Interviewer: The target is a DUF4265 domain-containing protein from Cronobacter: MLNNSAFDSQYIKATYHLNQDDDGYELDNIPFFVYGVSKGDVLAFQKNKDEFVASSVLKNNGHSTMRMYMNVEHRKNAVIYALQLLGGFTNSAVTSPLFSLDIPPEISFAAIDRFLKEKMNEGILDYEDACLQHAGIDAERIKQCKALINIKYFNH

The starting binder is a nanobody, numbered sequentially along its chain: QVQLVESGGGLVQAGGSLRLSCAASGSSFIPLRMGWYRQAPGKERELVAAIFQSGFTRYADSVKGRFTISRDNAKNTVYLQMNSLKPEDTAVYYCNFIVEDLSTPYGEVGSYWGKGTPVTVSS

Modelled complex:
Amino acid sequence: MLNNSAFDSQYIKATYHLNQDDDGYELDNIPFFVYGVSKGDVLAFQKNKDEFVASSVLKNNGHSTMRMYMNVEHRKNAVIYALQLLGGFTNSAVTSPLFSLDIPPEISFAAIDRFLKEKMNEGILDYEDACLQHAGIDAERIKQCKALINIKYFNH
Amino acid sequence: QVQLVESGGGLVQAGGSLRLSCAASGSSFIPLRMGWYRQAPGKERELVAAIFQSGFTRYADSVKGRFTISRDNAKNTVYLQMNSLKPEDTAVYYCNFIVEDLSTPYGEVGSYWGKGTPVTVSS
């Protein structure tokens, strides 16, 4: 089960903006700490006694999410700017080498991925896949990304 | 606040081994990336190895095959096993944790550094 128990609904509620609709709650910002969900996805929630817990992803809306860890911190703003020129959107903590990237479905995943691989090979950053929804991505890469969702579930 | 304590450095002959440890203590947090950097006199600090929450690891080219990063999540500890040491590995080694800070309802990213542990490799 890739989506149900990997989410801390209290954390999602406190960190992310959710828009309620008839089918559930739409995630309205770029996920920062979670795997397996992207901006625009529709989530089902269940009430536990003291918590409002995400129970499943009802609908994917084609966004992919990546996280970047800067190794050369003064290059962070230049990398963010380049990603924005390629059509990505970022969520960044001001004092951190870590930021997240939203890739909308109409934006070339391949172009962004090529840019990021280039910067990784240069030693400027490392990046990881948090949620992959674009067409044409290698099936093994998608499989490895989905395996990450269970990590938080097993670290209780 | 997260505090990092490094140990395991020292003097070793070329070809020898050392195991560095870095234990994190403090209030509620989740490690996102744990890593080792080193700085030799007159040089810039460089990434040696990193391990991510996912288990993915990364190594500097100069240490691949000789160094191994690992972690113990229950102890919030990262290790660096350094084998086949060379004089050019001589440096002060620093650990770094990038964490999700759980002490606020929104979660924030923290980046913390150890004080460093010297490693000297003699020929």

Where do they meet?

Designer: The binder's L32, E100 and V109 gather around target F33, while I98 meets target P97. Binder R33 and F52 lie against target Y69, and binder R58 pairs with D126. All structures and binding outcomes here are computed, not measured.

Interviewer: Consider I to L at position 98 with P to D at position 105, both in CDR3. I98 touches target P97; P105 has no lasting contact. Does the pair raise, lower or preserve predicted binding?

Designer: It lowers it, so the start remains the reference, our best design so far. No reliable pose emerges, and neither substitution can be blamed individually.

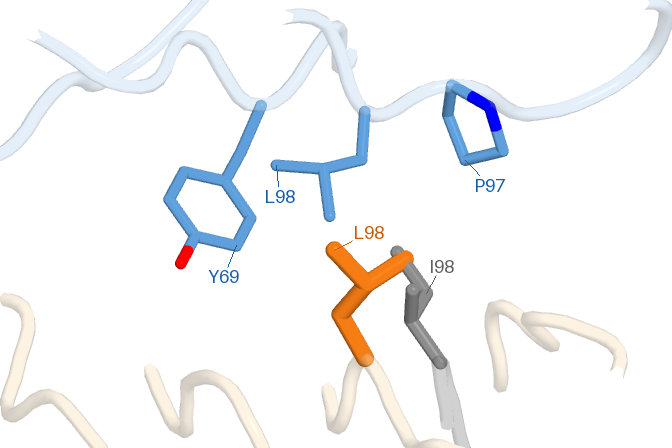
I to L at position 98 near target Y69, P97 and L98, with the old side chain gray, the new orange and target residues blue. The close-ups each come from a single predicted structure, whose polar contacts are dashed; only those that persist from model to model count as bonds in the text.

Interviewer: Would R to S at position 33 with E to I at position 100 likely compromise the hold? R33, in CDR1, touches target Y69 and hydrogen-bonds to N71; E100, in CDR3, touches target F33.

Designer: Yes, the predicted hold weakens, and the pose becomes uncertain. Serine may be too short to replace arginine's contacts, though either substitution could be responsible.

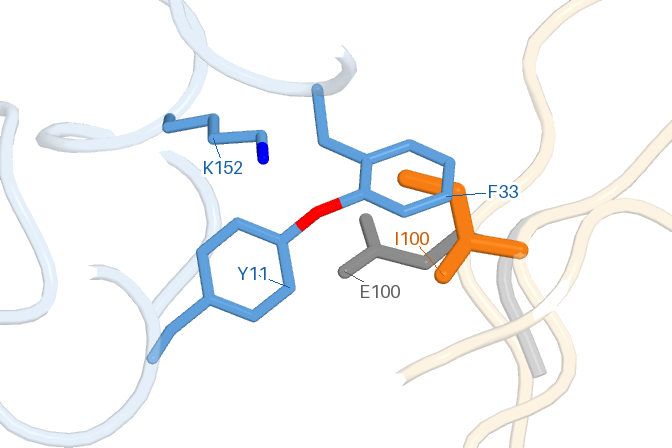
E to I at position 100, overlaid on the earlier pose, near target Y11, F33 and K152.

Interviewer: Binder Y106, in CDR3, only grazes target Y11 and F33. Is Y to S at position 106 worth pursuing?

Designer: Not for predicted binding, which is about unchanged. Serine makes no steady contact. The pose shifts, trading some contacts for others, so the ring seems dispensable.

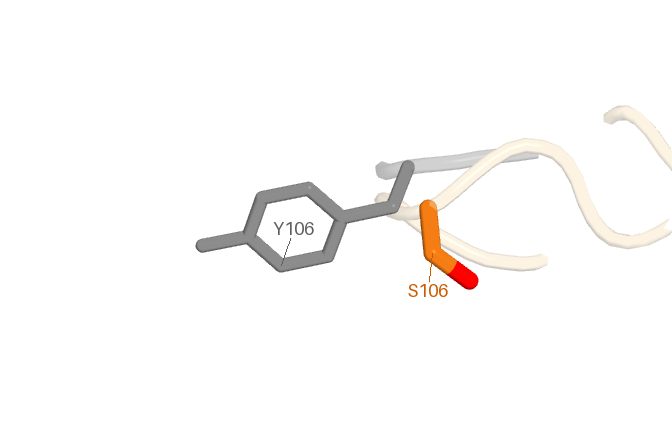
Y to S at position 106, with the old binder overlaid on the new pose and no target residue close enough to draw.

Interviewer: Quick question: does R to M at position 33, alone, improve binding? That arginine meets target Y69 and N71.

Designer: No, predicted binding is far worse, with no dependable pose. Methionine is long but lacks arginine's charge and hydrogen-bond donors, which suggests the polar tip matters.

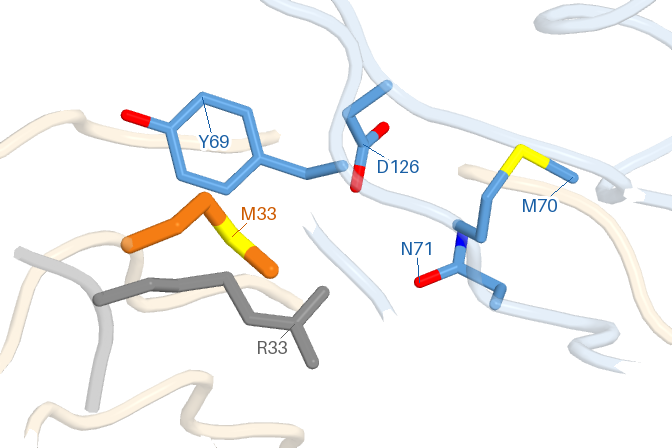
R to M at position 33 near target Y69, N71 and D126.

Interviewer: True or false: E to W at position 100, replacing the glutamate against target F33, strengthens binding.

Designer: False; predicted binding is essentially unchanged. Tryptophan touches target Y11 and F33, and the shifted pose brings binder L32 to Y69. Extra contact evidently needn't mean a gain. The reference stays.

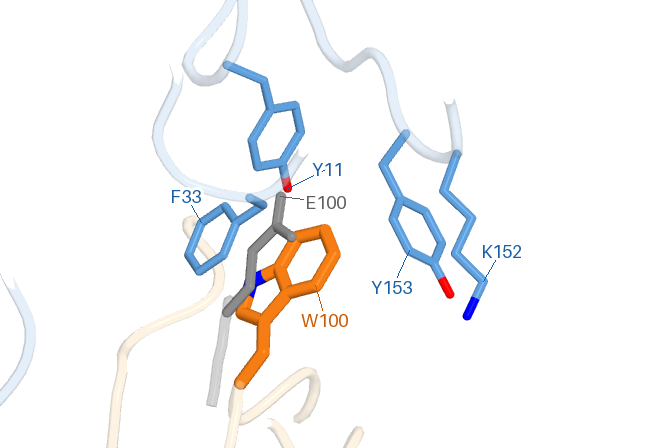
E to W at position 100 near target Y11, F33, K152 and Y153.

Interviewer: Consider S to N at position 54 with E to L at position 100. S54, in CDR2, touches target L148, and E100 touches F33. Which way does binding move?

Designer: Sharply up in the prediction, making this the new reference. N54 rests against target Y35, while L100 merely brushes target L2. The pose shifts: binder L32 reaches Y69, R33 reaches D126 and framework Y37 reaches N71, although F52 and R58 give up some contacts. Better seating may explain the gain, but neither substitution gets sole credit.

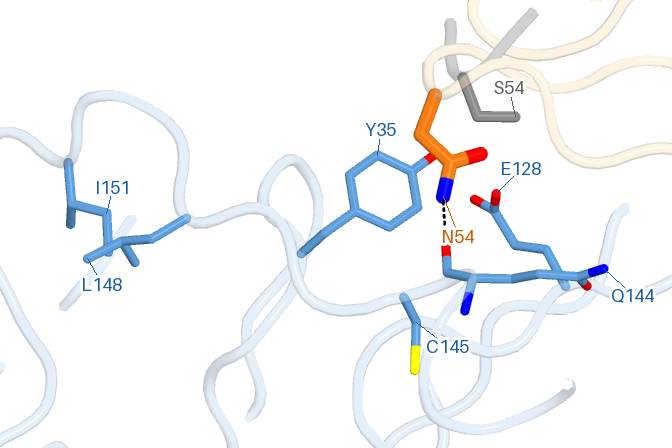
S to N at position 54 near target Y35, E128, Q144 and L148.

Interviewer: Binder F56, in CDR2, now leans on target Q144. Would F to S at position 56 likely compromise the hold?

Designer: Unlikely; the predicted hold tightens, and this becomes the reference. Serine only skims target E128 and Q144, and the pose shifts again. A small polar group may suit these polar neighbours better than a bulky ring.

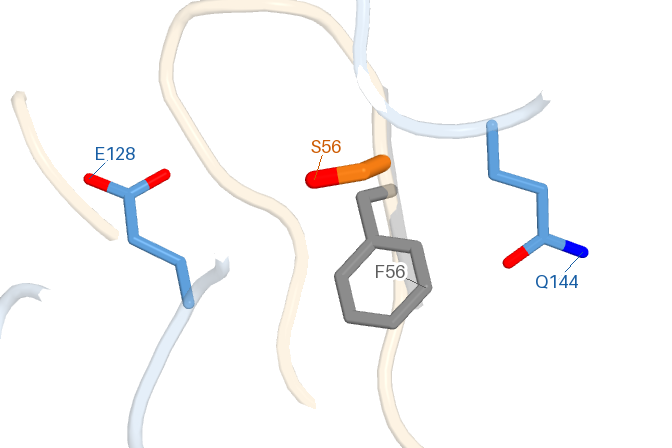
F to S at position 56 near target E128 and Q144.

Interviewer: Is N to R at position 54 worth pursuing? In the reference, N54 touches target Y35 and K146, and its backbone hydrogen-bonds to Y35.

Designer: No, it is predicted to bind far worse. Arginine touches Y35, L148 and N150 and bonds to the L148 backbone, but the bond to Y35 goes. Binder Q53 also leaves Y35, and L32 leaves Y69. The longer side chain probably displaces the loop.

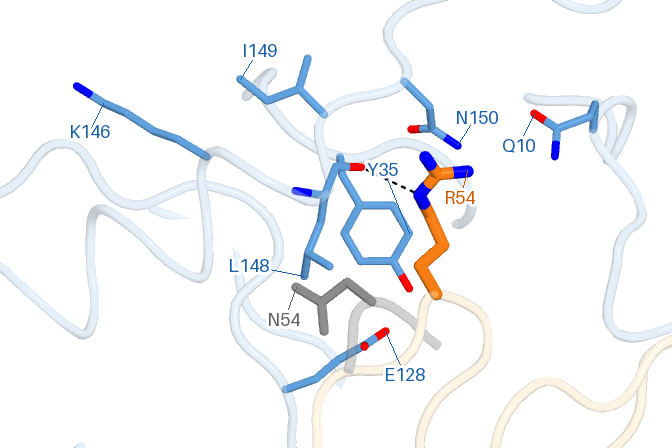
N to R at position 54 near target Y35, K146, L148 and N150.

Interviewer: Does R to L at position 58 with G to L at position 110 improve binding? R58, in CDR2, touches target M120 and Y127, bonds to the Y127 backbone and salt-bridges D129, despite positive R141 nearby. G110, in CDR3, grazes P97.

Designer: No, predicted binding drops steeply, and no trustworthy pose remains. Leucine cannot supply arginine's polar bonds, and bulk at 110 might crowd the interface. The effects can't be separated.

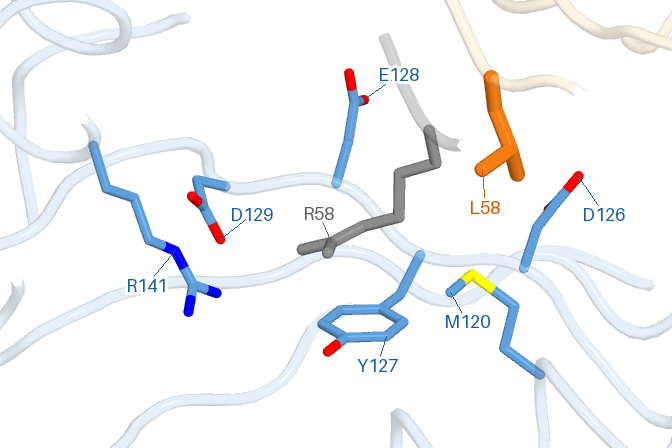
R to L at position 58 near target M120, Y127, D129 and R141.

Interviewer: Binder Q53, in CDR2, touches target Y35 and bonds to it through the backbone. True or false: Q to R at position 53 strengthens binding.

Designer: True, predicted binding improves, and this is the new reference. Arginine still lies against Y35, but now salt-bridges target D8 and hydrogen-bonds to the F33 backbone. Its reach and positive charge probably suit that acidic neighbour.

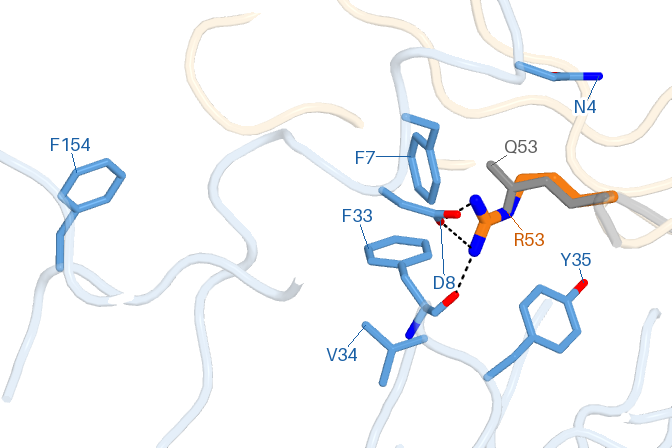
Q to R at position 53 near target D8, F33 and Y35.

Interviewer: Consider I to L at position 98, now alone. I98 touches target Y69 and P97. Does binding rise, fall or hold?

Designer: It falls sharply in the prediction. Leucine keeps those partners, but binder L32 loses Y69, A50 loses D126 and V109 loses target L98. Isoleucine branches closer to the backbone, and that shape may keep the surrounding contacts aligned.

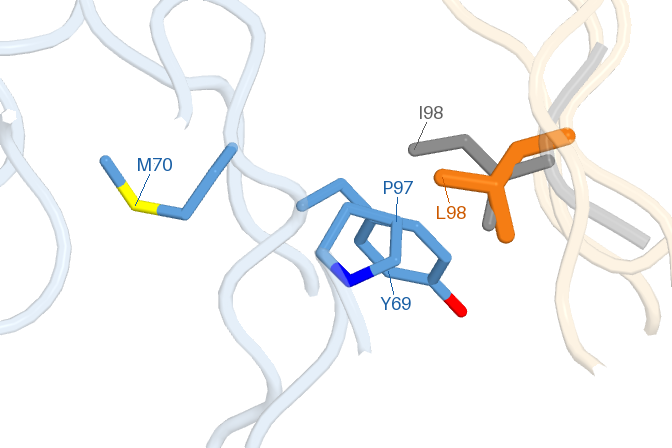
I to L at position 98 near target Y69, M70 and P97.

Interviewer: Would R to Y at position 33 with R to F at position 58 likely compromise the hold? R33 touches target Y69, bonds to N71 and salt-bridges D126; R58 engages M120, Y127 and D129.

Designer: Yes, severely, according to the prediction, and the binder has no convincing placement. Neutral rings cannot form salt bridges to those aspartates, a plausible cause, though each substitution's share is unknown.

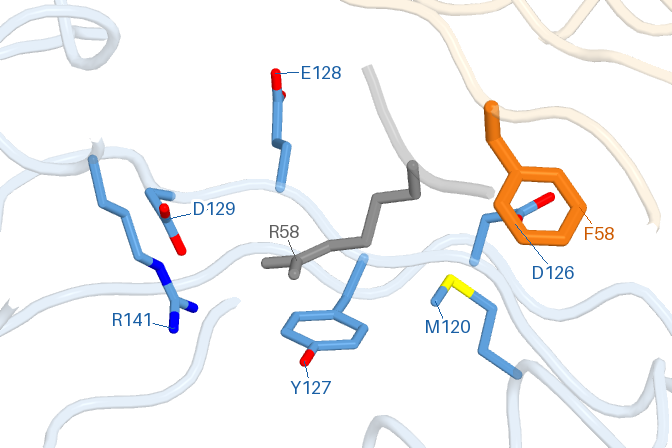
R to F at position 58 near target M120, D126, Y127 and D129.

Interviewer: Binder L32, in CDR1, contacts target F33 and Y69. Is L to F at position 32 worth pursuing?

Designer: No, predicted binding is much weaker. Phenylalanine keeps F33 but loses Y69. Binder L47 replaces A50 against D126, and R53 loses its bond to the F33 backbone. The ring may fit poorly where leucine spans both aromatics.

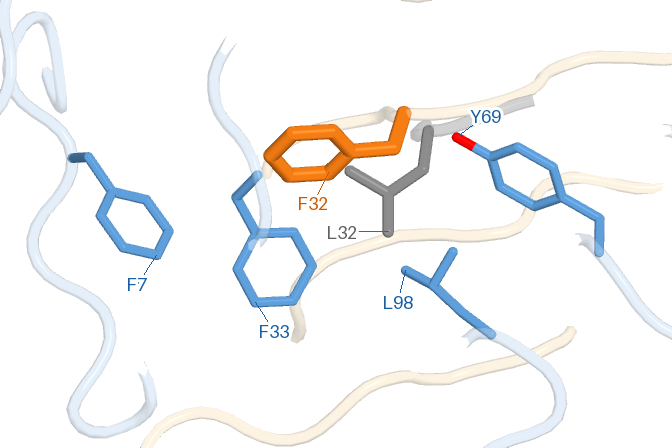
L to F at position 32 near target F7, F33, Y69 and L98.

Interviewer: Does Y to F at position 106 improve binding? The tyrosine has no persistent target contact in this reference.

Designer: No, predicted binding stays about the same, so the reference stands. Phenylalanine makes no lasting contact either; binder L47 gains D126 while S111 loses P97. As with serine, this position seems to contribute little.

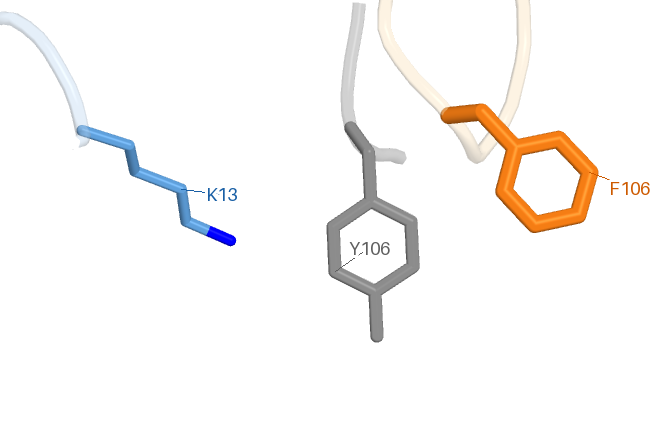
Y to F at position 106 near target K13.

Interviewer: True or false: F to W at position 52 strengthens binding. F52, in CDR2, sits against target Y69, Y127 and E128.

Designer: False; predicted binding gets weaker. Tryptophan keeps those partners, but binder L32 loses Y69, A50 loses D126 and I98 loses P97. The larger ring may prop the surfaces apart.

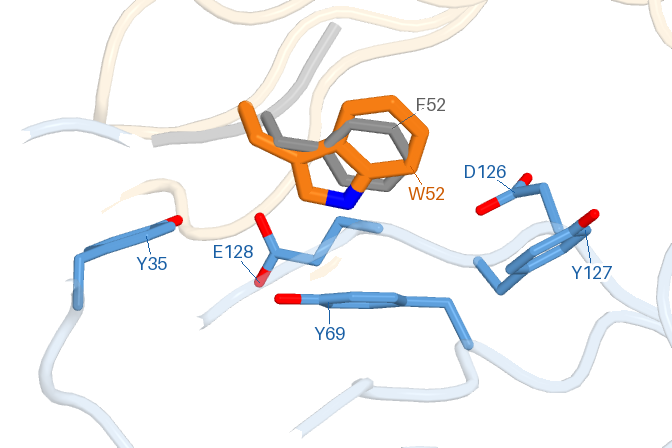
F to W at position 52 near target Y69, Y127 and E128.

Interviewer: Which design comes out best overall?

Designer: The one carrying R53, N54, S56 and L100. It is predicted to bind far better than the start, with a confidently modelled interface: QVQLVESGGGLVQAGGSLRLSCAASGSSFIPLRMGWYRQAPGKERELVAAIFRNGSTRYADSVKGRFTISRDNAKNTVYLQMNSLKPEDTAVYYCNFIVLDLSTPYGEVGSYWGKGTPVTVSS

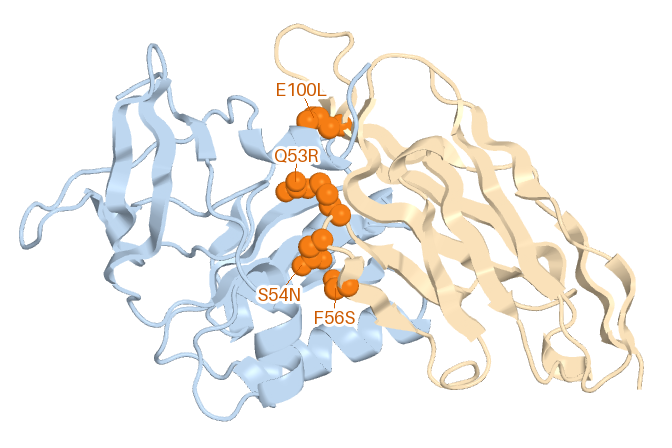
The final complex, with the target pale blue, the binder pale orange and side chains differing from the start as orange spheres.

Interviewer: So what does this target want from a binder?

Designer: The predictions favor arginines facing its aspartates: binder R33 at D126, R53 at D8 and R58 at D129, although 58 is never varied alone. They also favor closely fitted hydrophobic side chains, binder L32, F52 and I98, around target Y69 and its neighbours F33 and P97. Asparagine suits position 54 beside target Y35, and small, polar serine suits 56. Positions 100 and 106 appear more tolerant.

They disfavor removing the charge at 33, placing arginine at 54, enlarging 32 or 52, and even swapping isoleucine for leucine at 98.